Designing a minibinder against a bacterial oxidoreductase domain

This site on a bacterial GFO/IDH/MocA-like oxidoreductase domain-containing protein mixes nonpolar and charged side chains across a mostly helical surface. A binder must bury the former while compensating for any water it strips from the latter. All structures and binding effects described here are computed predictions, not laboratory measurements.

Target sequence: MKMIQVSFGSAKQNDPSNRFFSMDLAGGALLDIGTYALSFARYFLSEKPTEVLSTAKRYETGVDEQSGILLRNEKDEMAVVSLTFRAKMPKRGIVAYENGYLTVEDFPRADRATVTFTNGESEEITAGDTASALQYEIRDMEKSIENGENAISGLTEDVVEIMTKVRSDWGIEFPFEK

Starting binder, 69 residues: PKYRELVEAELVEYYSNQINDIDGIPKSDPLRPRLARHLMDEIAGAIKTGTPSARKEFEALYERARALL

This is the structural model for those sequences.
């Protein structure tokens, strides 16, 4: 595995009283949609990232309304995550290997995925009666390619650490955390 | 920290969605127990490191995943 690209953009009504933008209700794109995007990225990373870089734009209420996050681990695998509450973006994950890439639409619940090979051929994994199995076929494929079983048991802790770091770097603290 | 508990609450929903996805796989399909066991291992990690409030929810999710076997 070489590179992961994950996007999640959900256009919320531009209203400061909206719960998605409320500091008192723990609003912001990172917590709401970034958890899902980072869980996707961490799943395909064979180990915990050691380099975490990011930038965010804050809404007038103080929450993060959009951000970009860059992850890199000791194996030089990389992930790029884009989050926004101010525009619609495809909810999409791309996992790139040396000889092809996997595209997953609408994670974590994908109804289909596409494998595209470097020779230009592609194969659609369709979610007929096995639609809910598609994400799991991707996990089985990664496990057969990589031997890193410890990565799965540490996913929750690693996602917490990434989110805590980027939130701290942005200077965002909710009123009830003091 | 309170922030960790907020992240854990979102992860509880994430794991619940994965359980529902596996539940949609026919019981006759050998992929179902393989994926359920894999998810149980992920949740077991969350139980080990979870805050007291989240651990109880992760334990309930673990039993839901086990019921898929």
């Amino acid at each position: 595995m070489k590179m992961i690209q994950v996007s999640f953009g959900s256009a919320k009504q531009n209203d400061p009283s909206n719960r998605f933008f409320s500091m008192d209700l723990a609003g912001g794109a990172l917590l709401d949609i970034g958890t899902y995007a980072l869980s996707f990225a961490r799943y395909f990373l064979s180990e915990k990232p050691t380099e975490v870089l990011s930038t965010a734009k804050r809404y007038e209420t103080g929450v993060d309304e959009q951000s970009g996050i860059l992850l890199r681990n000791e194996k030089d695998e990389m992930a790029v995550v884009s989050l926004t509450f101010r525009a619609k973006m495809p909810k999409r994950g791309i996992v790139a290997y040396e000889n092809g890439y996997l595209t997953v639409e609408d994670f974590p619940r994908a109804d289909r995925a596409t494998v595209t090979f470097t020779n230009g051929e592609s194969e659609e994994i369709t979610a007929g009666d096995t639609a809910s199995a598609l994400q799991y076929e991707i996990r089985d494929m990664e496990k057969s390619i990589e031997n890193g079983e410890n990565a799965i048991s540490g996913l929750t802790e690693d996602v917490v650490e990434i989110m805590t770091k980027v939130r701290s770097d942005w200077g965002i603290e909710f009123p009830f955390e003091k | 920290p309170k922030y960790r508990e907020l992240v854990e609450a979102e992860l509880v929903e994430y794991y619940s969605n994965q359980i529902n996805d596996i539940d949609g796989i026919p019981k006759s399909d050998p992929l179902r127990p393989r994926l359920a066991r894999h998810l149980m291992d992920e949740i077991a990690g969350a139980i080990k490191t979870g805050t007291p409030s989240a651990r109880k929810e992760f334990e309930a999710l673990y039993e839901r995943a086990r019921a898929l076997l």

Each variant carries swaps in the parent, meaning the best binder so far.

Variant 1. Leucine goes in place of Arg4, which pairs with target Glu157 and touches Val160, and glutamine in place of Glu42, which rests on target Ile152. The change is expected to reduce affinity. No reliable bound arrangement emerges, so the lost salt bridge is only a possible cause.

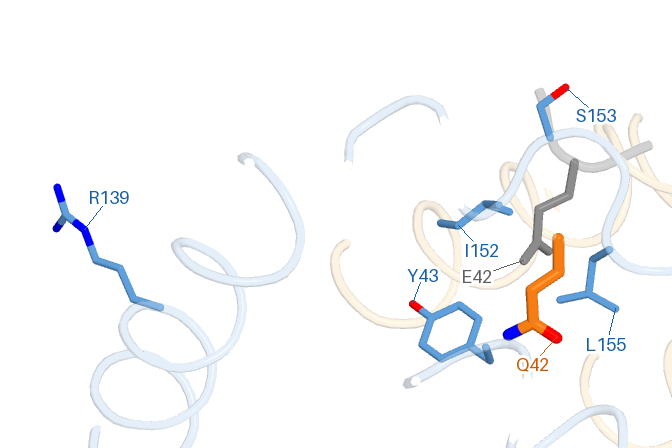
Glutamine in place of Glu42 near target Ile152 and Leu155, with the old side chain gray, the new one orange and target residues blue. Here and below, any dashes link polar atoms that lie close in one sampled model; the text goes by what most predictions agree on, which may be fewer bonds.

Variant 2. Glycine in place of Leu11 and leucine in place of Tyr15 alter two partners of target Thr156, one packing and one hydrogen bonding. The pair is computed to be unfavorable. The binder's placement becomes uncertain; glycine may loosen the first helix, and leucine lacks tyrosine's hydroxyl.

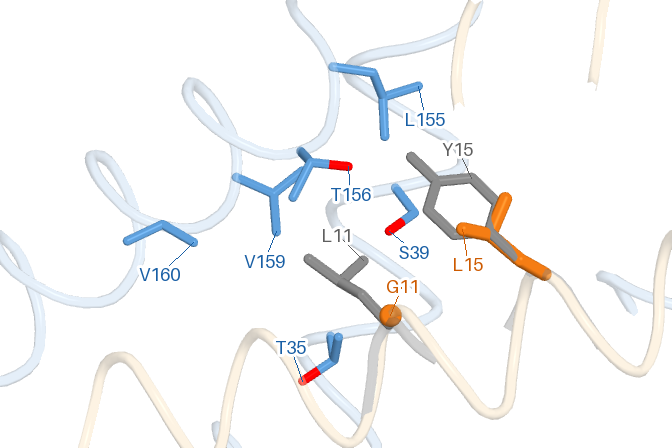
Glycine in place of Leu11 and leucine in place of Tyr15, laid onto the parent's pose near target Thr156.

Variant 3. Leucine stands in place of Tyr3, which lies against target Met163, Thr164, Arg167 and Phe174, and valine in place of His38, which touches target Ile152. Predicted affinity falls. Both side chains shrink, but there is no dependable complex to show which matters.

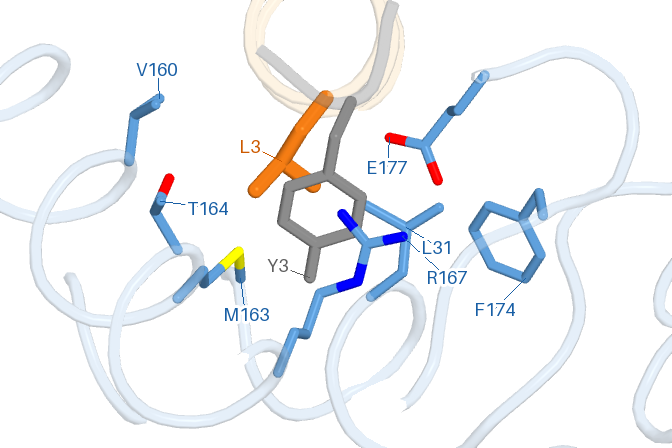
Leucine in place of Tyr3 near target Met163, Arg167 and Phe174.

Variant 4. The only swap is tryptophan in place of Glu42, which meets target Ile152 from the binder's second helix. It is expected to enhance affinity greatly, and this variant becomes the parent. The indole covers target Tyr43, Ile152 and Leu155 and hydrogen bonds to Thr156. This largely nonpolar patch probably suits a hydrophobic group much better than a carboxylate.

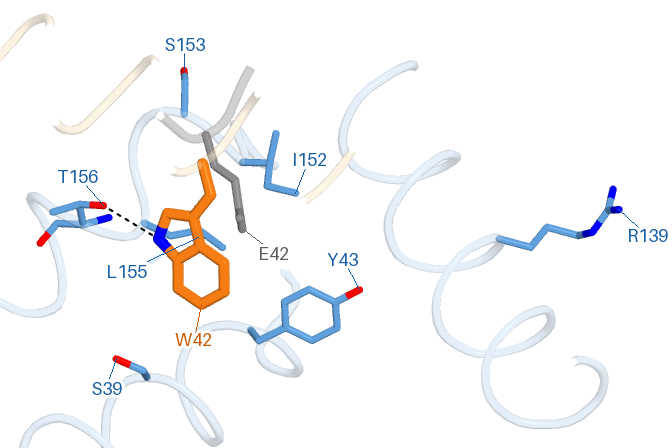
Tryptophan in place of Glu42 near target Tyr43, Ile152, Leu155 and Thr156.

Variant 5. Arginine in place of Lys2, which grazes target Glu177, accompanies isoleucine in place of Arg4, the partner of target Glu157. The result is computed to be unfavorable. Arg2 finds no lasting contact, while Ile4 keeps target Val160 but forfeits the salt bridge. That loss, along with hydrogen bonds lost elsewhere, may explain the decline.

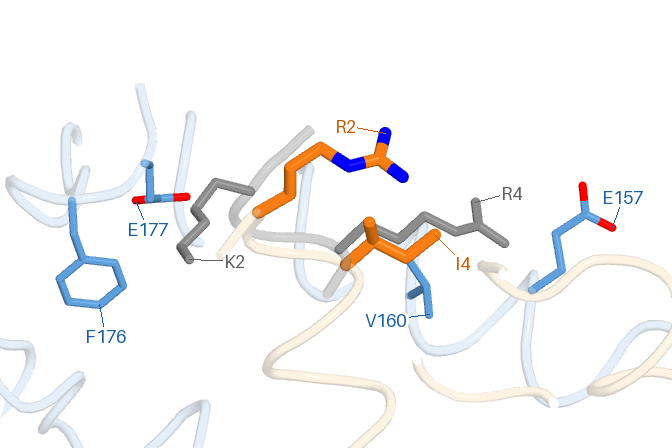
Isoleucine in place of Arg4 and arginine in place of Lys2, with target Glu157, Val160 and Glu177.

Variant 6. Phenylalanine goes in place of Arg4, beside target Glu157 and Val160, and valine in place of Asp29, a loop residue without a steady target partner. Together they are expected to reduce affinity sharply. The binder cannot be placed reliably, perhaps because a ring cannot replace the charge pair.

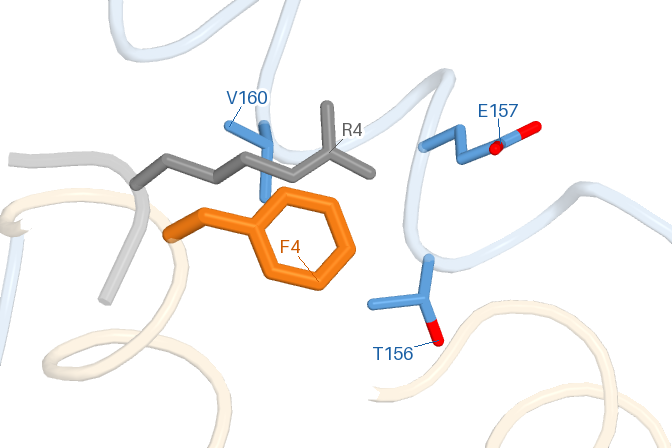
Phenylalanine in place of Arg4 near target Glu157 and Val160.

Variant 7. Arginine returns in place of Lys2, near target Glu177, with lysine in place of binder Leu31, which touches target Ala131. This is computed to be unfavorable. Arg2 has no stable partner, Lys31 meets target Asp129, and the binder shifts. The cost may lie in lost polar links, including the salt bridge from binder Arg34 to target Glu142.

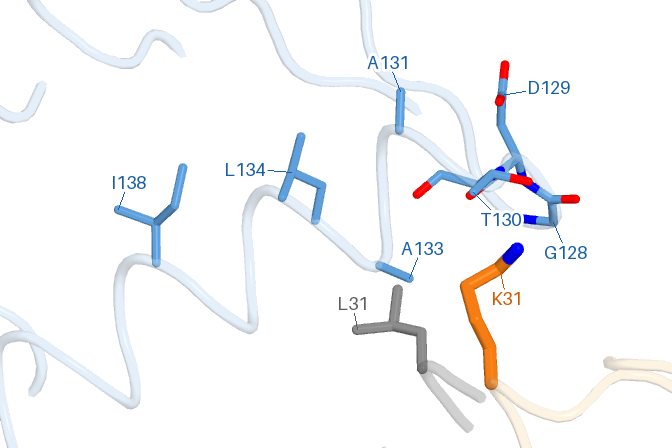
Lysine in place of binder Leu31 near target Asp129 and Ala131.

Variant 8. Glycine in place of Arg4 and histidine in place of Trp42 change the partners of target Glu157 and the Ile152 patch, respectively. Expected affinity drops steeply. No trustworthy complex results; plausibly, glycine gives up the salt bridge while the smaller, more polar histidine covers the patch poorly.

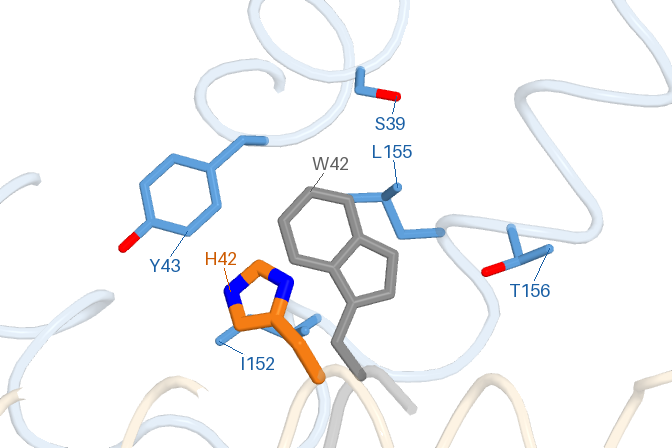
Histidine in place of Trp42 near target Tyr43, Ile152 and Leu155.

Variant 9. Histidine stands in place of Glu10, which touches target Leu31 and Thr35 close to the like-charged Asp32, and lysine in place of Ala46, which sits against target Thr156. The combination is computed to be strongly unfavorable. The binding geometry is unresolved, though lysine may be too long for alanine's space.

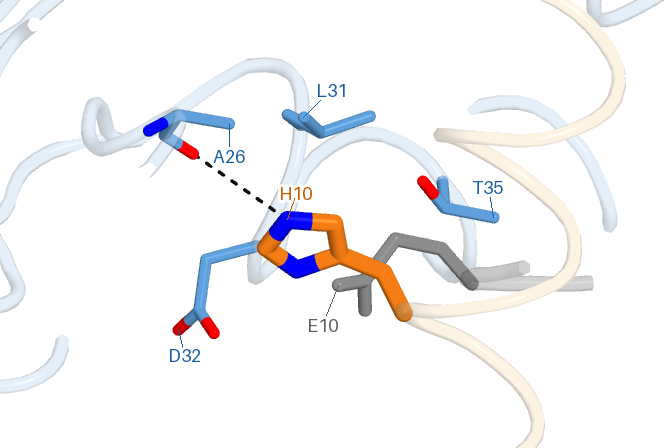
Histidine in place of Glu10 near target Leu31, Asp32 and Thr35.

Variant 10. Methionine goes in place of Arg34, salt-bridged to target Glu142, and glutamine in place of Ala46, against target Thr156. These swaps are expected to reduce affinity greatly. Met34 meets target Ala127 and Gly128, and Gln46 hydrogen bonds to target Thr156, but the binder moves and its Tyr3 loses some contacts. Crowding at position 46 or the missing charge pair could be responsible.

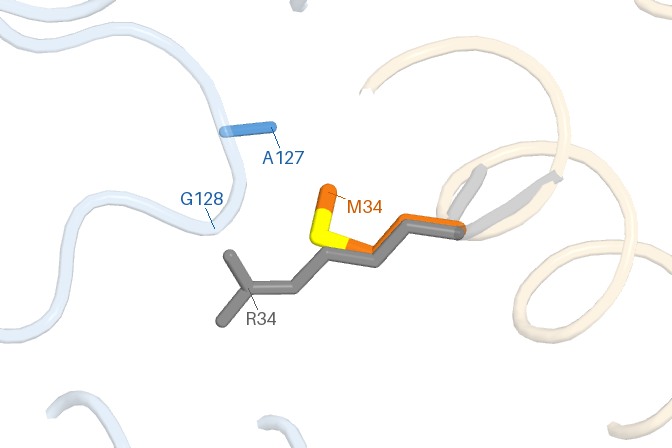
Methionine in place of Arg34 near target Ala127 and Gly128, with the parent laid onto the variant's pose.

Variant 11. Lysine in place of Glu10, near target Asp32, comes with leucine in place of Trp42, which covers the target's Ile152 patch. The pair is computed to be favorable and is carried forward. Lys10 forms a salt bridge with target Asp32, while Leu42 keeps target Ile152 and Leu155 but gives up Tyr43 and the Thr156 hydrogen bond. Turning repulsion into attraction probably helps, although neither swap is tested alone.

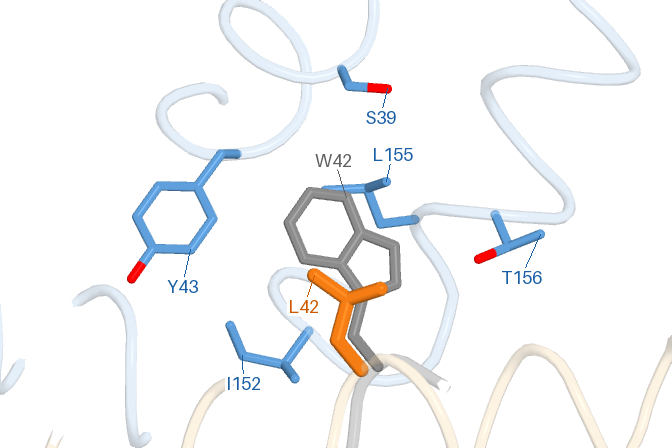
Leucine in place of Trp42 near target Tyr43, Ile152 and Leu155.

Variant 12. Phenylalanine stands in place of Leu11, which contacts target Thr156 and Val159. Predicted affinity is essentially unchanged, so the parent stays. The ring also reaches target Leu155, but binder Glu13 loses its hydrogen bond to target Tyr36, and the effects may cancel.

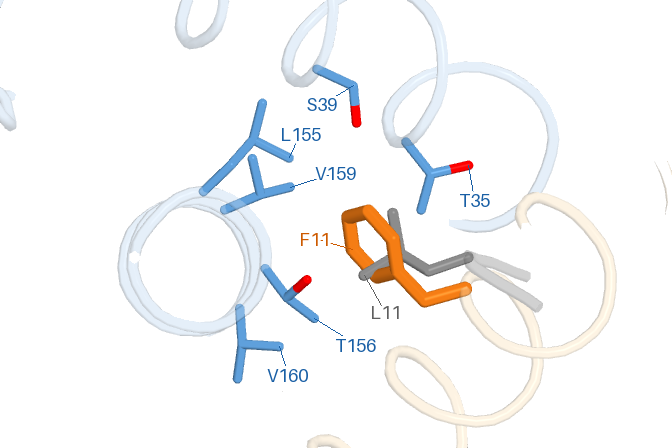
Phenylalanine in place of Leu11 near target Leu155, Thr156 and Val159.

Variant 13. The same phenylalanine in place of Leu11 now joins leucine in place of Tyr3, which spans target Met163, Thr164, Arg167 and Phe174. This is computed to be strongly unfavorable. Leu3 retains those neighbors except Phe174. Since Phe11 alone is neutral, the swap at position 3 is the likely cause, perhaps through lost aromatic packing.

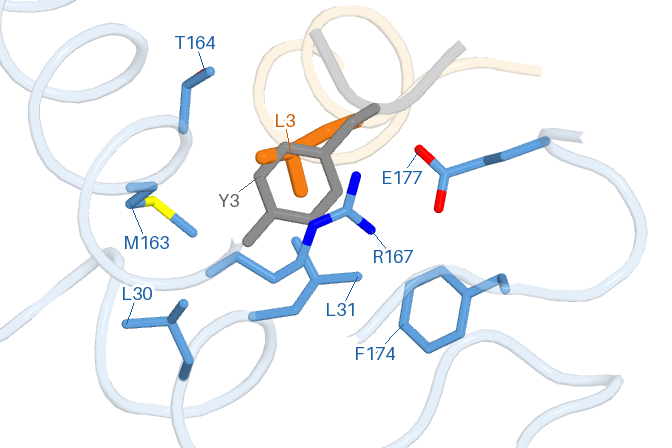
Leucine in place of Tyr3 beside target Met163, Thr164, Arg167 and Phe174.

Variant 14. Serine goes in place of Lys2, which brushes target Glu177, and isoleucine in place of Tyr14, which contacts target Tyr36, Ser39 and Pro108. The swaps are expected to enhance affinity, and both enter the parent. Ile14 settles against target Thr35 and Tyr36, binder Lys10 gains packing with target Asp32 and Tyr36, and binder Pro1 makes a backbone hydrogen bond with target Lys178, which Ser2 only skims. A closer fit in either region could account for the gain.

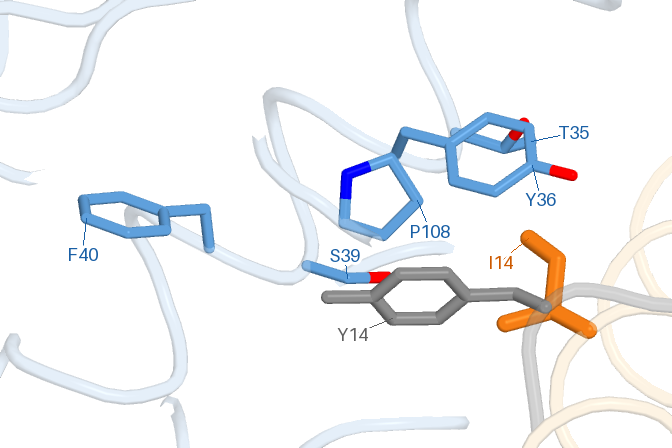
Isoleucine in place of Tyr14 near target Thr35, Tyr36, Ser39 and Pro108.

Variant 15. Methionine in place of Lys10, the partner of target Asp32, accompanies tyrosine in place of Ile14, which touches target Thr35 and Tyr36. The outcome is computed to be unfavorable. Met10 still lies against target Asp32 but cannot pair with its charge, and Tyr14 resumes its earlier contacts. This fits a preference for positive charge at position 10, though the reversion may also contribute.

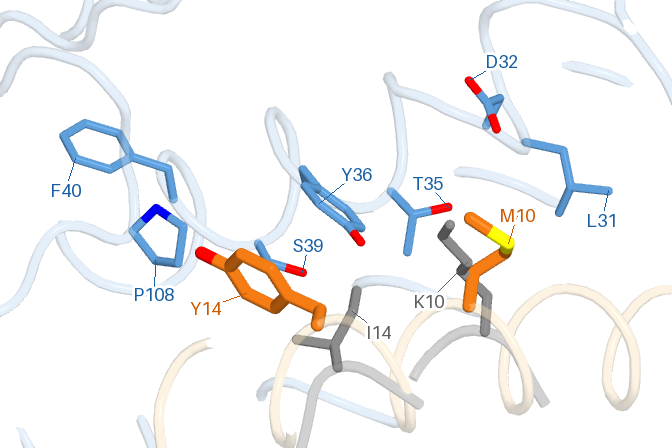
Methionine in place of Lys10 and tyrosine in place of Ile14 near target Asp32, Thr35 and Tyr36.

Variant 16. Leucine goes in place of Tyr3, a neighbor of target Met163 and Phe174, and aspartate in place of Gly45, which just reaches target Ser153. They are expected to reduce affinity substantially. Leu3 again misses target Phe174, while Asp45 meets target Ile152 and Ser153 and hydrogen bonds to the Gly154 backbone. The binder shifts, breaking its polar links to target Glu157 and Thr156, which probably adds to the cost.

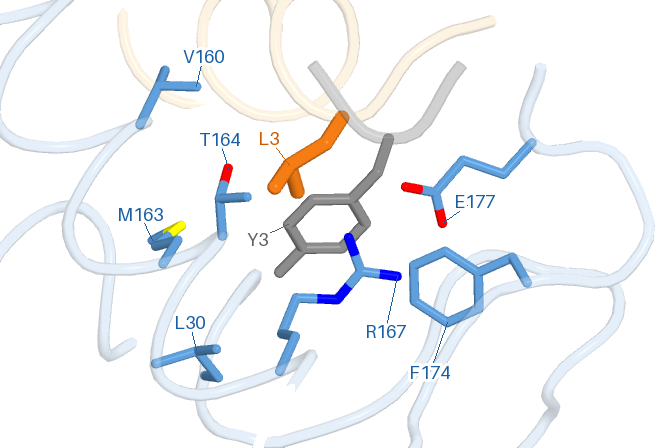
Leucine in place of Tyr3 with target Met163, Arg167 and Phe174.

Variant 17. Lysine stands in place of His38, which touches target Tyr136 and hydrogen bonds to Asp140, and asparagine in place of Thr49, against target Glu157. The pair is computed to be about neutral, and the parent is kept. Lys38 only grazes target Tyr43 and Ile152, while Asn49 retains target Glu157, suggesting that the histidine's contacts are dispensable.

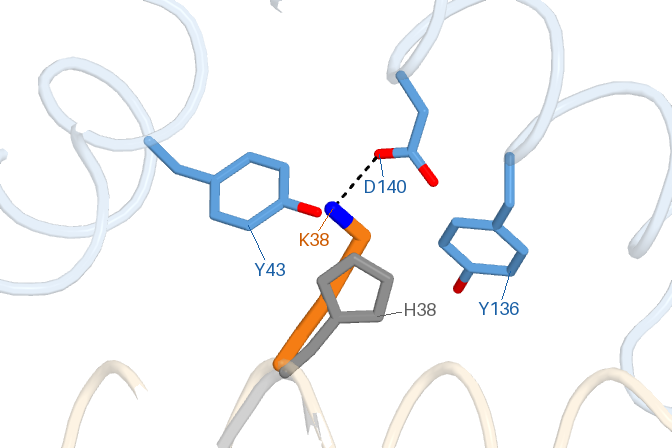
Lysine in place of His38 near target Tyr43, Tyr136 and Asp140.

The best design is variant 14, which differs from the start by Ser2, Lys10, Ile14 and Leu42 and is predicted to bind far better.

Final sequence: PSYRELVEAKLVEIYSNQINDIDGIPKSDPLRPRLARHLMDLIAGAIKTGTPSARKEFEALYERARALL

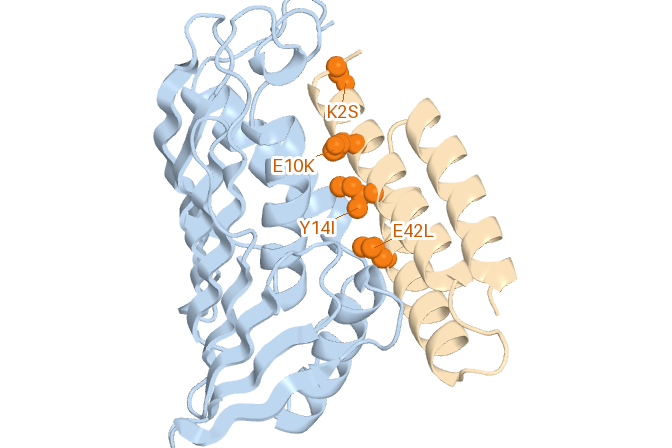
The final complex, with the target pale blue, the binder pale orange and side chains that differ from the start as orange spheres.

On the binder's first helix, the predictions favor an aromatic residue at position 3 that reaches target Phe174, with nonpolar Leu6 and Val7 packing alongside. They also favor arginine at 4 facing target Glu157, lysine at 10 facing target Asp32, and isoleucine at 14 against target Thr35 and Tyr36, although these preferences rest on paired swaps. On the second helix, position 42 is best given a hydrophobic side chain, tryptophan or leucine, to cover target Ile152 and Leu155. Binder positions 11, 38 and 49 allow some variation.

The predictions argue against acidic residues at binder positions 10 and 42, leucine at 3 and uncharged residues at 4. More tentatively, they favor keeping positions 45 and 46 small, where the second helix passes close to target Ser153 and Thr156.